# Mutating an antibody Fv against an HMA domain-containing protein

Our target was an HMA domain-containing protein from Sulfodiicoccus acidiphilus, possibly a single domain of it: MSEFRAELTVTDVTCDRCARRVEEALKSLEGVREVKVELLPSGRALVSLSLTRELGEDLIREALRNASAGTRHNYTILHYTVVG

We began with this antibody Fv: VH: QVQLTESGPGLVAPSQSLSITCTVSGFSLSKANVHWVRQPPGKGLEWLVVIKYNDSKLYNSALKSRLSISKDNSKSQVFLKMNSLQTDDTAMYYCARIGFETYWGQGTTLTVSS VL: DIELTQSPATLSVTPGDSVSLSCRASQSYLLVVHWYQQKSHESPRLLIKYTDVLESGIPSRFSGSGSGTDFTLSINSVETEDFGMYFCQQYYKNILTFGGGTKLEIK

Folding the sequences together gives this model.
């Protein structure tokens, strides 16, 4: 199977609960094997994905928007890179 | 260990074409995006083009009409061509893997002079 | 097109000084910048990725900050090996843009 890696930075991920919401939302997407979320001091997160297929940025953006819905947060992508 | 190595002609006359090759090792071109960047003597860095892991390509819009890029995954080589060279194309030419991991070649000098 | 303006063009400092280098983007797209060091006759070396993430193996005296259009590279207590050129770089829709550079030189 093809193996892809992706890396993104996400805003407004400020605590362990935010990190877990992001991890769970992205892990639920088809083709995502692993999600690693590293909290940054700036209230952002560096997110690393292990993938079985390419994922479009829009799909990830929608998942993050849904994960922040009903919270005080707004998880948005600053930068997204896929390397296959 | 990851390496990128540029090879090119060194000296070319105006109006001729540049052909340079980036040979990579330590990674597969099917899993990396490779960029070309140039640097005129004493000046800054100018991005030229990327060829992505999936063979899609994006060009610096100011130079697009003169540039072409291709690769051969089995030979681990990326090929850059630039047409209609002028003296202000004199520069160090780098290939670089830029993305999740970042590595630069050592560069190859191109001098465009009559 | 995004343009990156670096200032100042030249900083003259004594080892031990702390400095800040500025990079300003012409567009605000909630973007990040990456920072490179380039010493004479060498390839660029990545220092900071995604505005404030220190690259592995880079000394902790380097740090990055910023948002929107304004980004900063800070060097706490400059060492002699830090003299050289510094470039910011932005990645937007798979296109790279580099700033014009700041030369850090010994006073």
């Amino acid at each position: 199977m093809s193996e892809f890696r992706a890396e993104l930075t996400v805003t407004d991920v400020t605590c362990d609960r935010c990190a877990r919401r992001v991890e769970e939302a992205l892990k639920s997407l088809e083709g995502v094997r692993e999600v690693k979320v590293e909290l940054l001091p700036s209230g952002r997160a560096l997110v690393s994905l292990s993938l079985t297929r390419e994922l479009g940025e829009d799909l990830i953006r929608e998942a993050l928007r849904n994960a922040s819905a009903g919270t005080r947060h707004n998880y948005t992508i600053l930068h997204y890179t896929v390397v296959g | 260990q990851v390496q990128l190595t540029e090879s090119g002609p060194g000296l070319v006359a105006p109006s001729q074409s540049l052909s340079i090759t980036c040979t990579v090792s330590g990674f597969s071109l099917s899993k990396a995006n490779v960029h070309w960047v140039r640097q005129p003597p004493g000046k800054g860095l100018e991005w030229l083009v990327v060829i992505k892991y999936n063979d899609s390509k994006l060009y610096n819009s100011a130079l697009k009409s003169r540039l072409s890029i291709s690769k051969d995954n089995s030979k681990s080589q990326v090929f850059l061509k630039m047409n209609s060279l002028q003296t202000d194309d004199t520069a160090m030419y780098y290939c670089a893997r830029i993305g999740f991991e970042t590595y630069w070649g050592q560069g190859t000098t191109l001098t465009v002079s009559s | 097109d995004i343009e990156l303006t670096q200032s100042p063009a030249t900083l003259s400092v004594t080892p031990g000084d702390s400095v800040s280098l500025s990079c300003r983007a012409s567009q605000s797209y909630l973007l990040v910048v990456h920072w490179y060091q380039q010493k004479s006759h060498e390839s660029p070396r990545l220092l900071i990725k995604y505005t404030d993430v220190l690259e592995s193996g880079i000394p902790s005296r380097f740090s990055g900050s910023g948002s929107g259009t304004d980004f900063t590279l800070s060097i706490n207590s400059v060492e002699t090996e830090d003299f050289g050129m510094y470039f910011c770089q932005q990645y937007y829709k798979n296109i790279l843009t580099f700033g014009g550079g700041t030369k850090l030189e010994i006073k």

HC and LC denote the antibody's heavy and light chains, and numbering runs sequentially along each chain. Every structure and outcome here was computed, and none was measured.

The site lay mostly on the target's strands, taking in F4 to E7, T9, L40, R44, L46 and much of T76 to V83, with loop residues such as S42, E54 and G84. The HC met the target around F4, R5 and its C-terminal end, while the LC covered L40, L46, L78 and H79. Each design was made from, and compared with, the best so far: the incumbent.

## LC Y91R

LC Y91, in CDR-L3, rested against target H79. With arginine there, predicted binding was greatly reduced. No reliable pose emerged, so we can only suspect that a long, positive side chain suited the histidine's surroundings poorly.

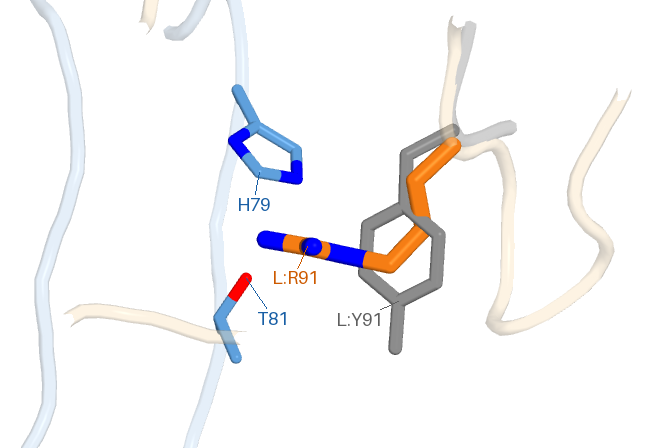
LC Y91R is laid onto the earlier pose near target H79 and T81, with the old side chain gray, the new one orange and target residues blue. In every panel, a dashed line is a polar contact in that particular model; the text follows the consensus of the predictions, so the two can differ.

## LC Y91D

The same tyrosine against target H79 next became aspartate. This design ranked far higher and became the incumbent. LC D91 hydrogen-bonded to H79, and HC F100 gained contact with target V82. A carboxylate can accept a hydrogen bond from histidine, which probably served better than aromatic packing.

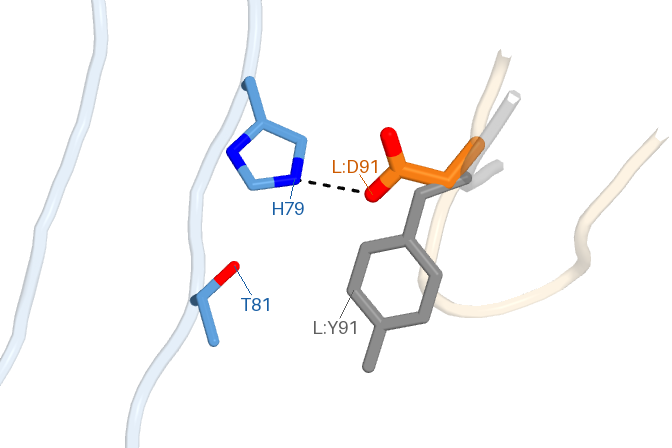
LC Y91D is shown with target H79 and T81.

## HC N54Y and HC E101W

HC N54, in CDR-H2, only grazed target E54, whereas HC E101, in CDR-H3, formed a salt bridge with target R5. Together, tyrosine and tryptophan were predicted to be strongly deleterious. The antibody could not be placed with confidence. Removing the arginine's charge partner was a plausible cause, though neither mutation was tested alone.

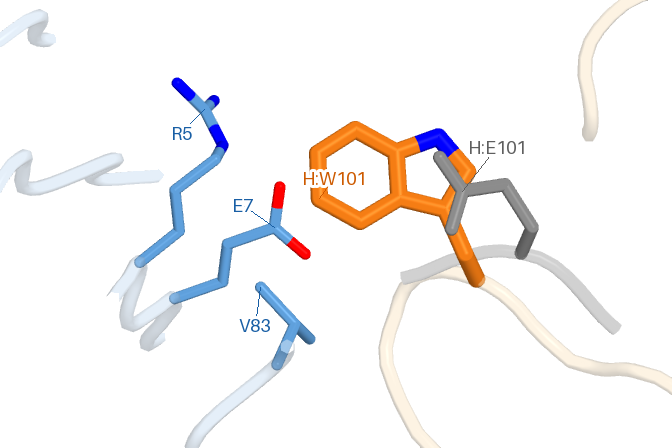
HC E101W is shown with target R5, E7 and V83.

## HC S30T and LC Y29T

Threonine replaced both HC S30, which brushed target G84 from CDR-H1, and LC Y29, a CDR-L1 residue without a lasting target contact. The design ranked lower. Both positions stayed peripheral, and LC Y50 gained contact with target T9, so the contacts did not explain the decline.

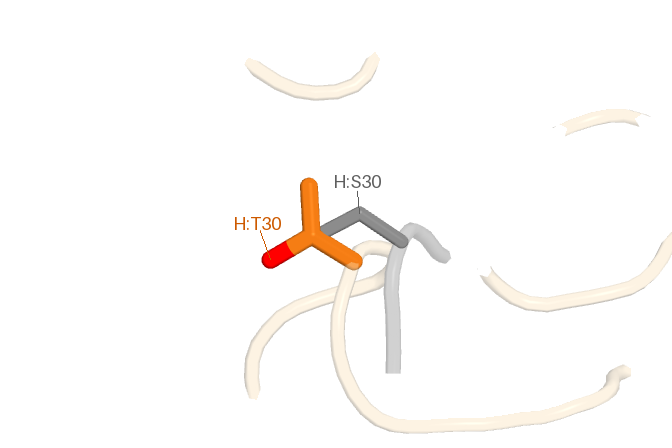
HC S30T is shown with no target residue near enough to draw.

## LC Y50D

LC Y50, in CDR-L2, hydrogen-bonded to target E7 and lay against E7, L46 and H79. With aspartate, the modelled interface deteriorated sharply. There was no dependable pose to inspect, but losing the ring and bringing a negative charge toward E7 could both have hurt.

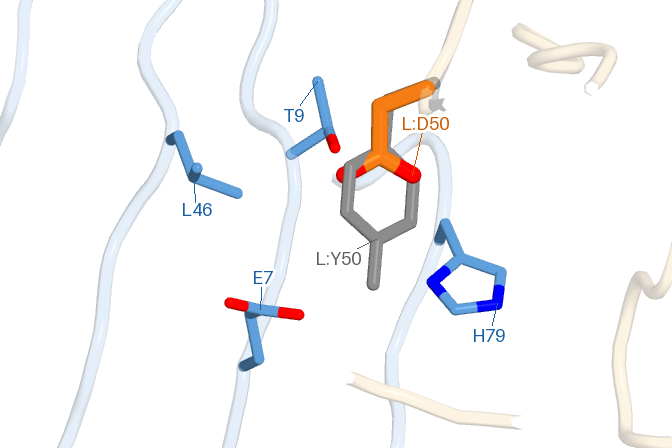
LC Y50D is laid onto the earlier pose beside target E7, T9, L46 and H79.

## LC L30F and LC D52P

LC L30, in CDR-L1, leaned on target L78, and LC D52, in CDR-L2, hydrogen-bonded to target S42. Phenylalanine and proline together reduced predicted binding. The pose changed: LC F30 met target T11, D12 and G43 and bonded through its backbone to R44, while LC P52 touched target P41. These contacts apparently did not make up for the original arrangement.

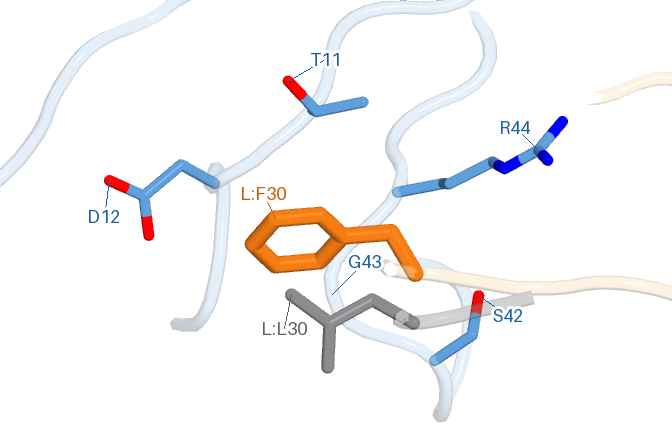
LC L30F is shown with target T11, D12, S42, G43 and R44, the old binder laid onto the new pose.

## LC Y50Q

Glutamine took the place of the LC tyrosine that spanned target E7, L46 and H79. The result ranked far lower. LC Q50 still touched H79 and hydrogen-bonded to target T9 and, through its backbone, R44. However, it lost E7 and L46, and HC F100 lost target V82. Since a neutral replacement also fared badly, the missing aromatic side chain probably mattered beyond any charge effect.

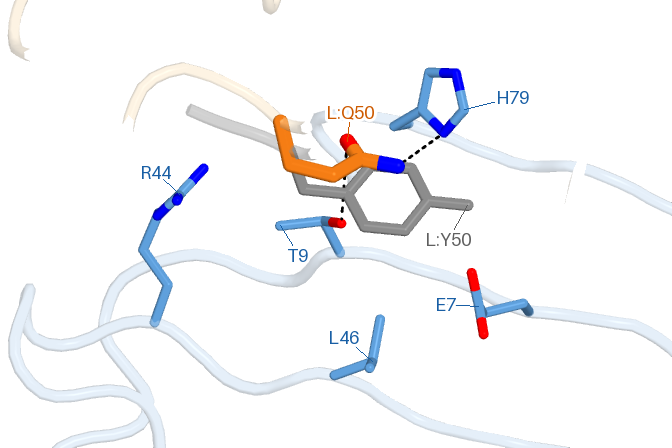
LC Y50Q appears among target E7, T9, R44, L46 and H79.

## LC D91L

LC D91, the hydrogen-bond partner of target H79, became leucine. The mutation was predicted to be deleterious. Leucine merely skimmed target T81, and HC F100 again lost target V82. Leucine branches like aspartate but is nonpolar, suggesting that the polar bond was what counted.

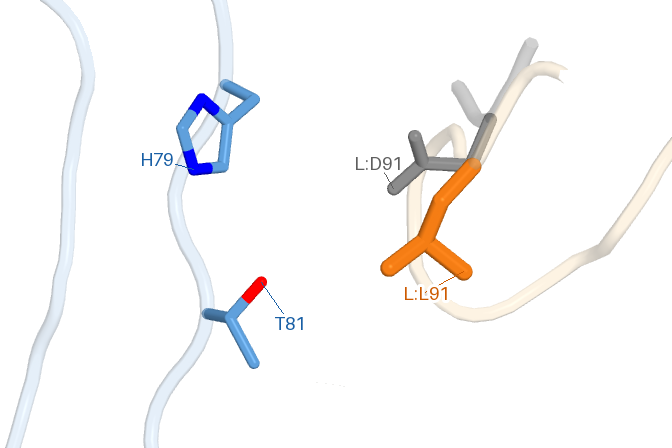
LC D91L appears beside target H79 and T81.

## HC S30L and LC D52T

HC S30 lightly touched target G84, and LC D52 bonded to target S42. With leucine and threonine in their places, the modelled interface deteriorated. HC L30 remained marginal, while LC T52 traded the S42 bond for contact with target P41. HC K31 gained a bond to the target's G84 backbone, but HC F100 lost target V82. Both designs that replaced LC D52 ranked lower, hinting that its bond helped, although each carried a second mutation.

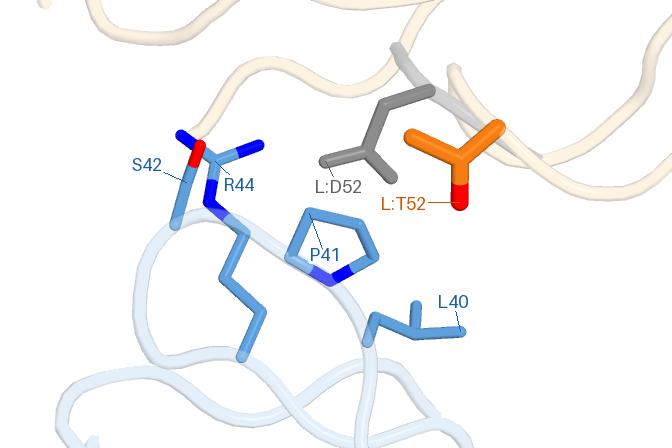
LC D52T is shown with target L40, P41, S42 and R44.

## HC Y53W

HC Y53, in CDR-H2, nestled among target F4, E54, V82, V83 and G84, hydrogen-bonding to E54. Tryptophan left predicted binding essentially unchanged, and the incumbent stayed. The new ring kept F4, V83 and G84 and bonded to the V82 backbone instead. HC K31 exchanged target G84 for a bond to the target's E3 backbone, and LC Y50 reached target T9. Either aromatic hydrogen-bond donor seemed to fit.

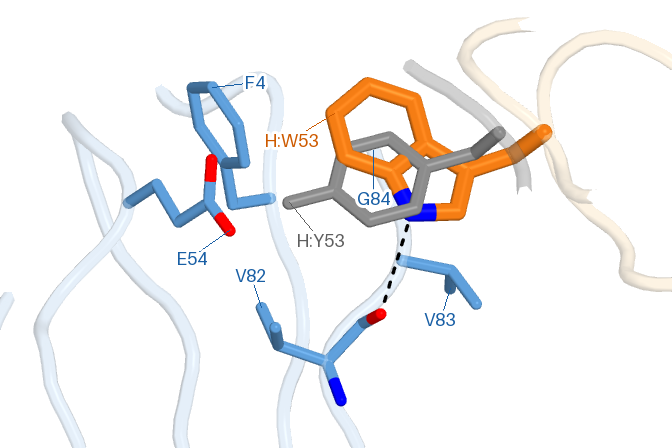
HC Y53W appears among target F4, E54, V82, V83 and G84.

## HC N33T and HC F100Y

HC N33, in CDR-H1, made only glancing contact with target T81 to V83. HC F100, in CDR-H3, lay across those residues and target R5 to E7. The threonine and tyrosine pair ranked lower. HC T33 touched target V83 with a backbone-to-backbone bond, while HC Y100 moved against target L46, bonding to E38 and, through its backbone, E7. LC N94 gained bonds to target T81 and V82, but HC Y53 lost its bond to target E54. The new hydrogen bonds may not have repaid the loss of phenylalanine's broad packing.

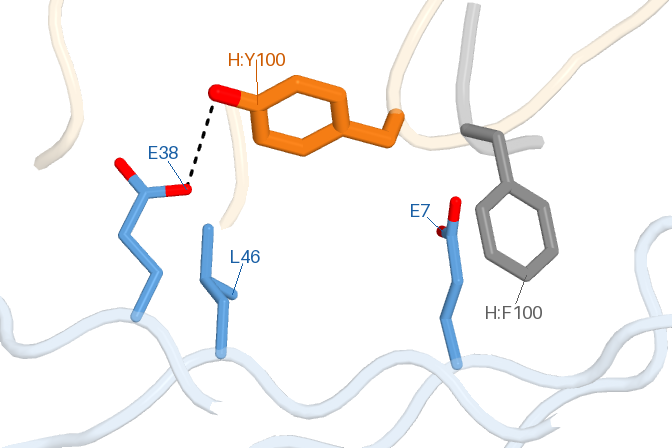
HC F100Y is shown with target E7, E38 and L46, the old binder laid onto the new pose.

## LC L30Y and LC Y92R

LC L30 sat against target L78, while LC Y92, in CDR-L3, had no persistent target partner. With tyrosine and arginine, predicted binding improved, and both mutations entered the incumbent. LC Y30 still met L78, and LC R92 made no regular target contact. The contacts revealed neither the reason for the gain nor which mutation supplied it.

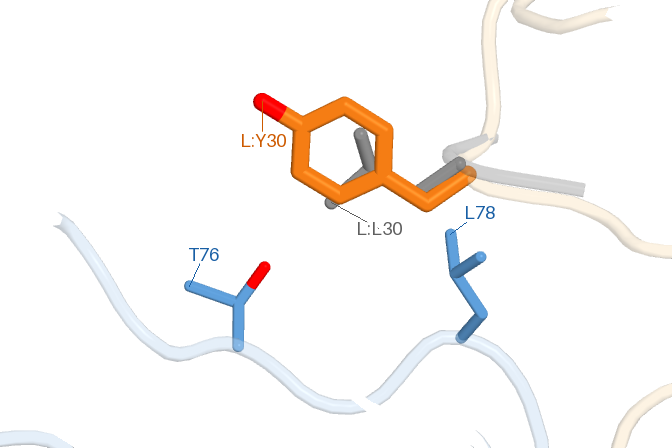
LC L30Y appears beside target T76 and L78.

## HC N33H and HC G99S

HC N33 only just reached target T81 to V83, and HC G99, in CDR-H3, grazed T81. Histidine and serine were jointly predicted to be beneficial, giving a new incumbent. HC H33 bonded to the target's V82 backbone and pressed against V83, while HC S99 bonded to T81. LC Y30 gained target T76, although HC Y53 lost packing with target E54 and V82, and HC K31 with target G84. Turning loose contacts into hydrogen bonds along this strand likely outweighed those losses.

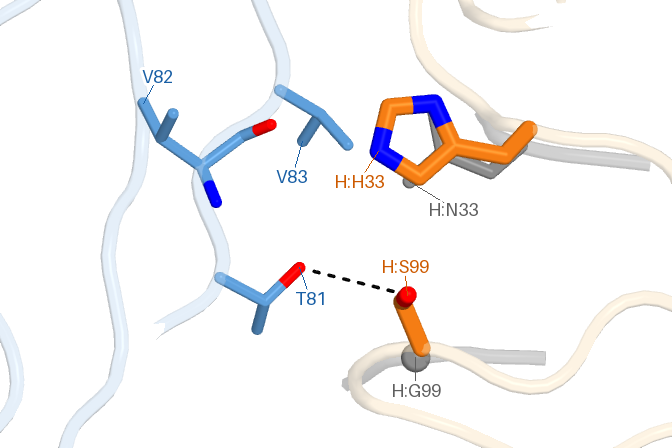
HC N33H and HC G99S are shown with target T81, V82 and V83.

## HC K31N and LC Y30F

HC K31, in CDR-H1, brushed target E3, V83 and G84, and LC Y30 covered target T76 and L78. Substituting asparagine and phenylalanine reduced predicted binding. HC N31 bonded to the G84 backbone, while LC F30 kept L78 but lost T76. The tyrosine hydroxyl may have helped, though losing the lysine could equally have been responsible.

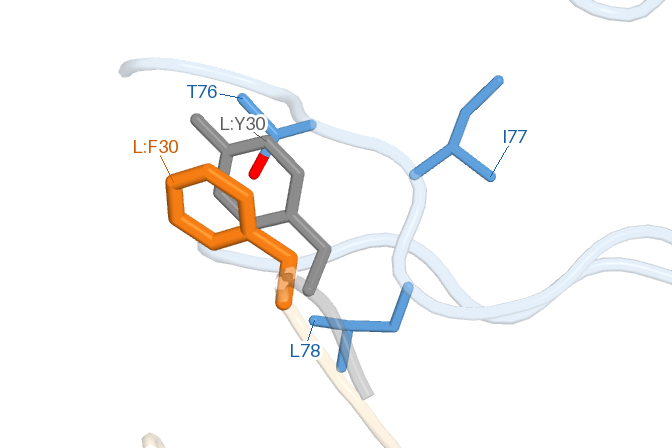
LC Y30F appears beside target T76, I77 and L78.

## HC Y53E

HC Y53 now lay against target F4, V83 and G84 and still bonded to E54. Glutamate there was predicted to be strongly deleterious. It kept V83 and G84 and bonded to the G84 backbone, but lost F4 and E54. The target hydrogen bonds of HC H33 and S99 also disappeared, as did the contact of LC Y30 with target L78. Replacing a ring with an acid near E54 probably unsettled the wider interface.

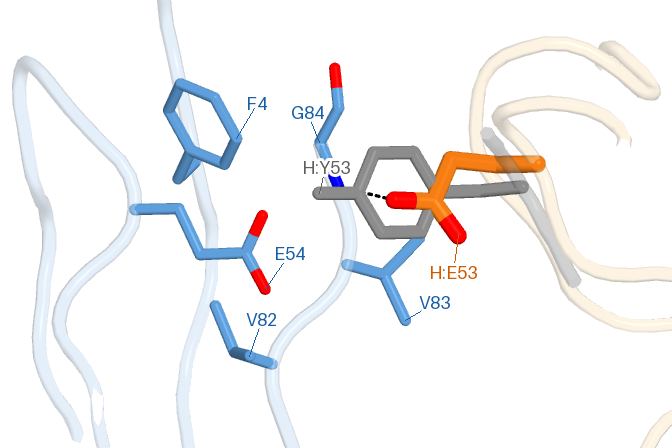
HC Y53E is shown with target F4, E54, V82, V83 and G84.

## LC L31Q and LC D91T

LC L31, in CDR-L1, scarcely reached target L78, while LC D91 both touched and hydrogen-bonded to target H79. The design with glutamine and threonine ranked far lower. LC Q31 settled against L78, but LC T91 held no stable contact. HC H33 and S99 lost their target hydrogen bonds, and LC Y30 lost target T76. Given the earlier leucine result, removing the aspartate was the likelier cause, though it was not isolated here.

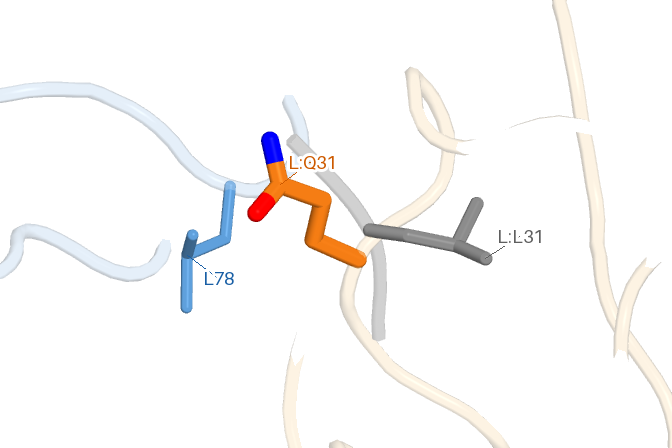
LC L31Q appears beside target L78.

## The resulting antibody and what the target wanted

The best design carried HC N33H and G99S with LC L30Y, Y91D and Y92R. It ranked far higher than the start, and its interface was modelled with confidence.

Its sequence was: VH: QVQLTESGPGLVAPSQSLSITCTVSGFSLSKAHVHWVRQPPGKGLEWLVVIKYNDSKLYNSALKSRLSISKDNSKSQVFLKMNSLQTDDTAMYYCARISFETYWGQGTTLTVSS VL: DIELTQSPATLSVTPGDSVSLSCRASQSYYLVVHWYQQKSHESPRLLIKYTDVLESGIPSRFSGSGSGTDFTLSINSVETEDFGMYFCQQDRKNILTFGGGTKLEIK

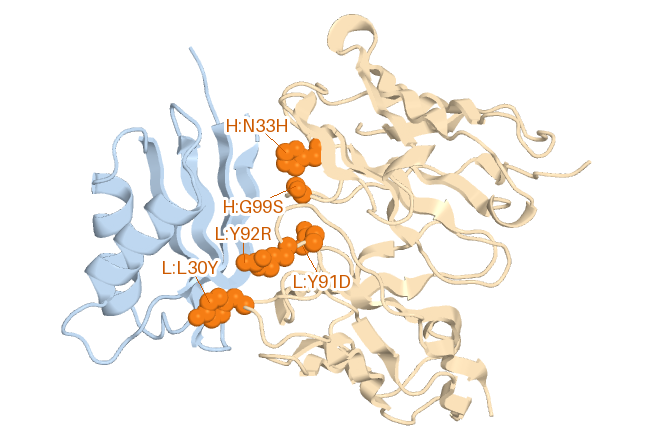
The whole final complex is shown with the target pale blue, the binder pale orange and side chains that differ from the start as orange spheres.

The predictions most clearly favored aspartate at LC 91, bonding to target H79; tyrosine at LC 50, spanning target E7, L46 and H79; and tyrosine or tryptophan at HC 53, against target F4 and the C-terminus.

On the less direct evidence of paired mutations, they favored hydrogen-bonding histidine and serine at HC 33 and 99 along target T81 to V83, and tyrosine at LC 30 over target T76 and L78, accompanied by LC R92. They also favored keeping the nonpolar ring of HC F100, the acid of HC E101 opposite target R5, and LC D52 beside target S42.

They argued against arginine or leucine at LC 91, and against swapping the rings at LC 50 or HC 53 for acids, or LC 50 for glutamine. New hydrogen bonds tended to accompany better predicted binding only when the central aromatic contacts stayed largely in place.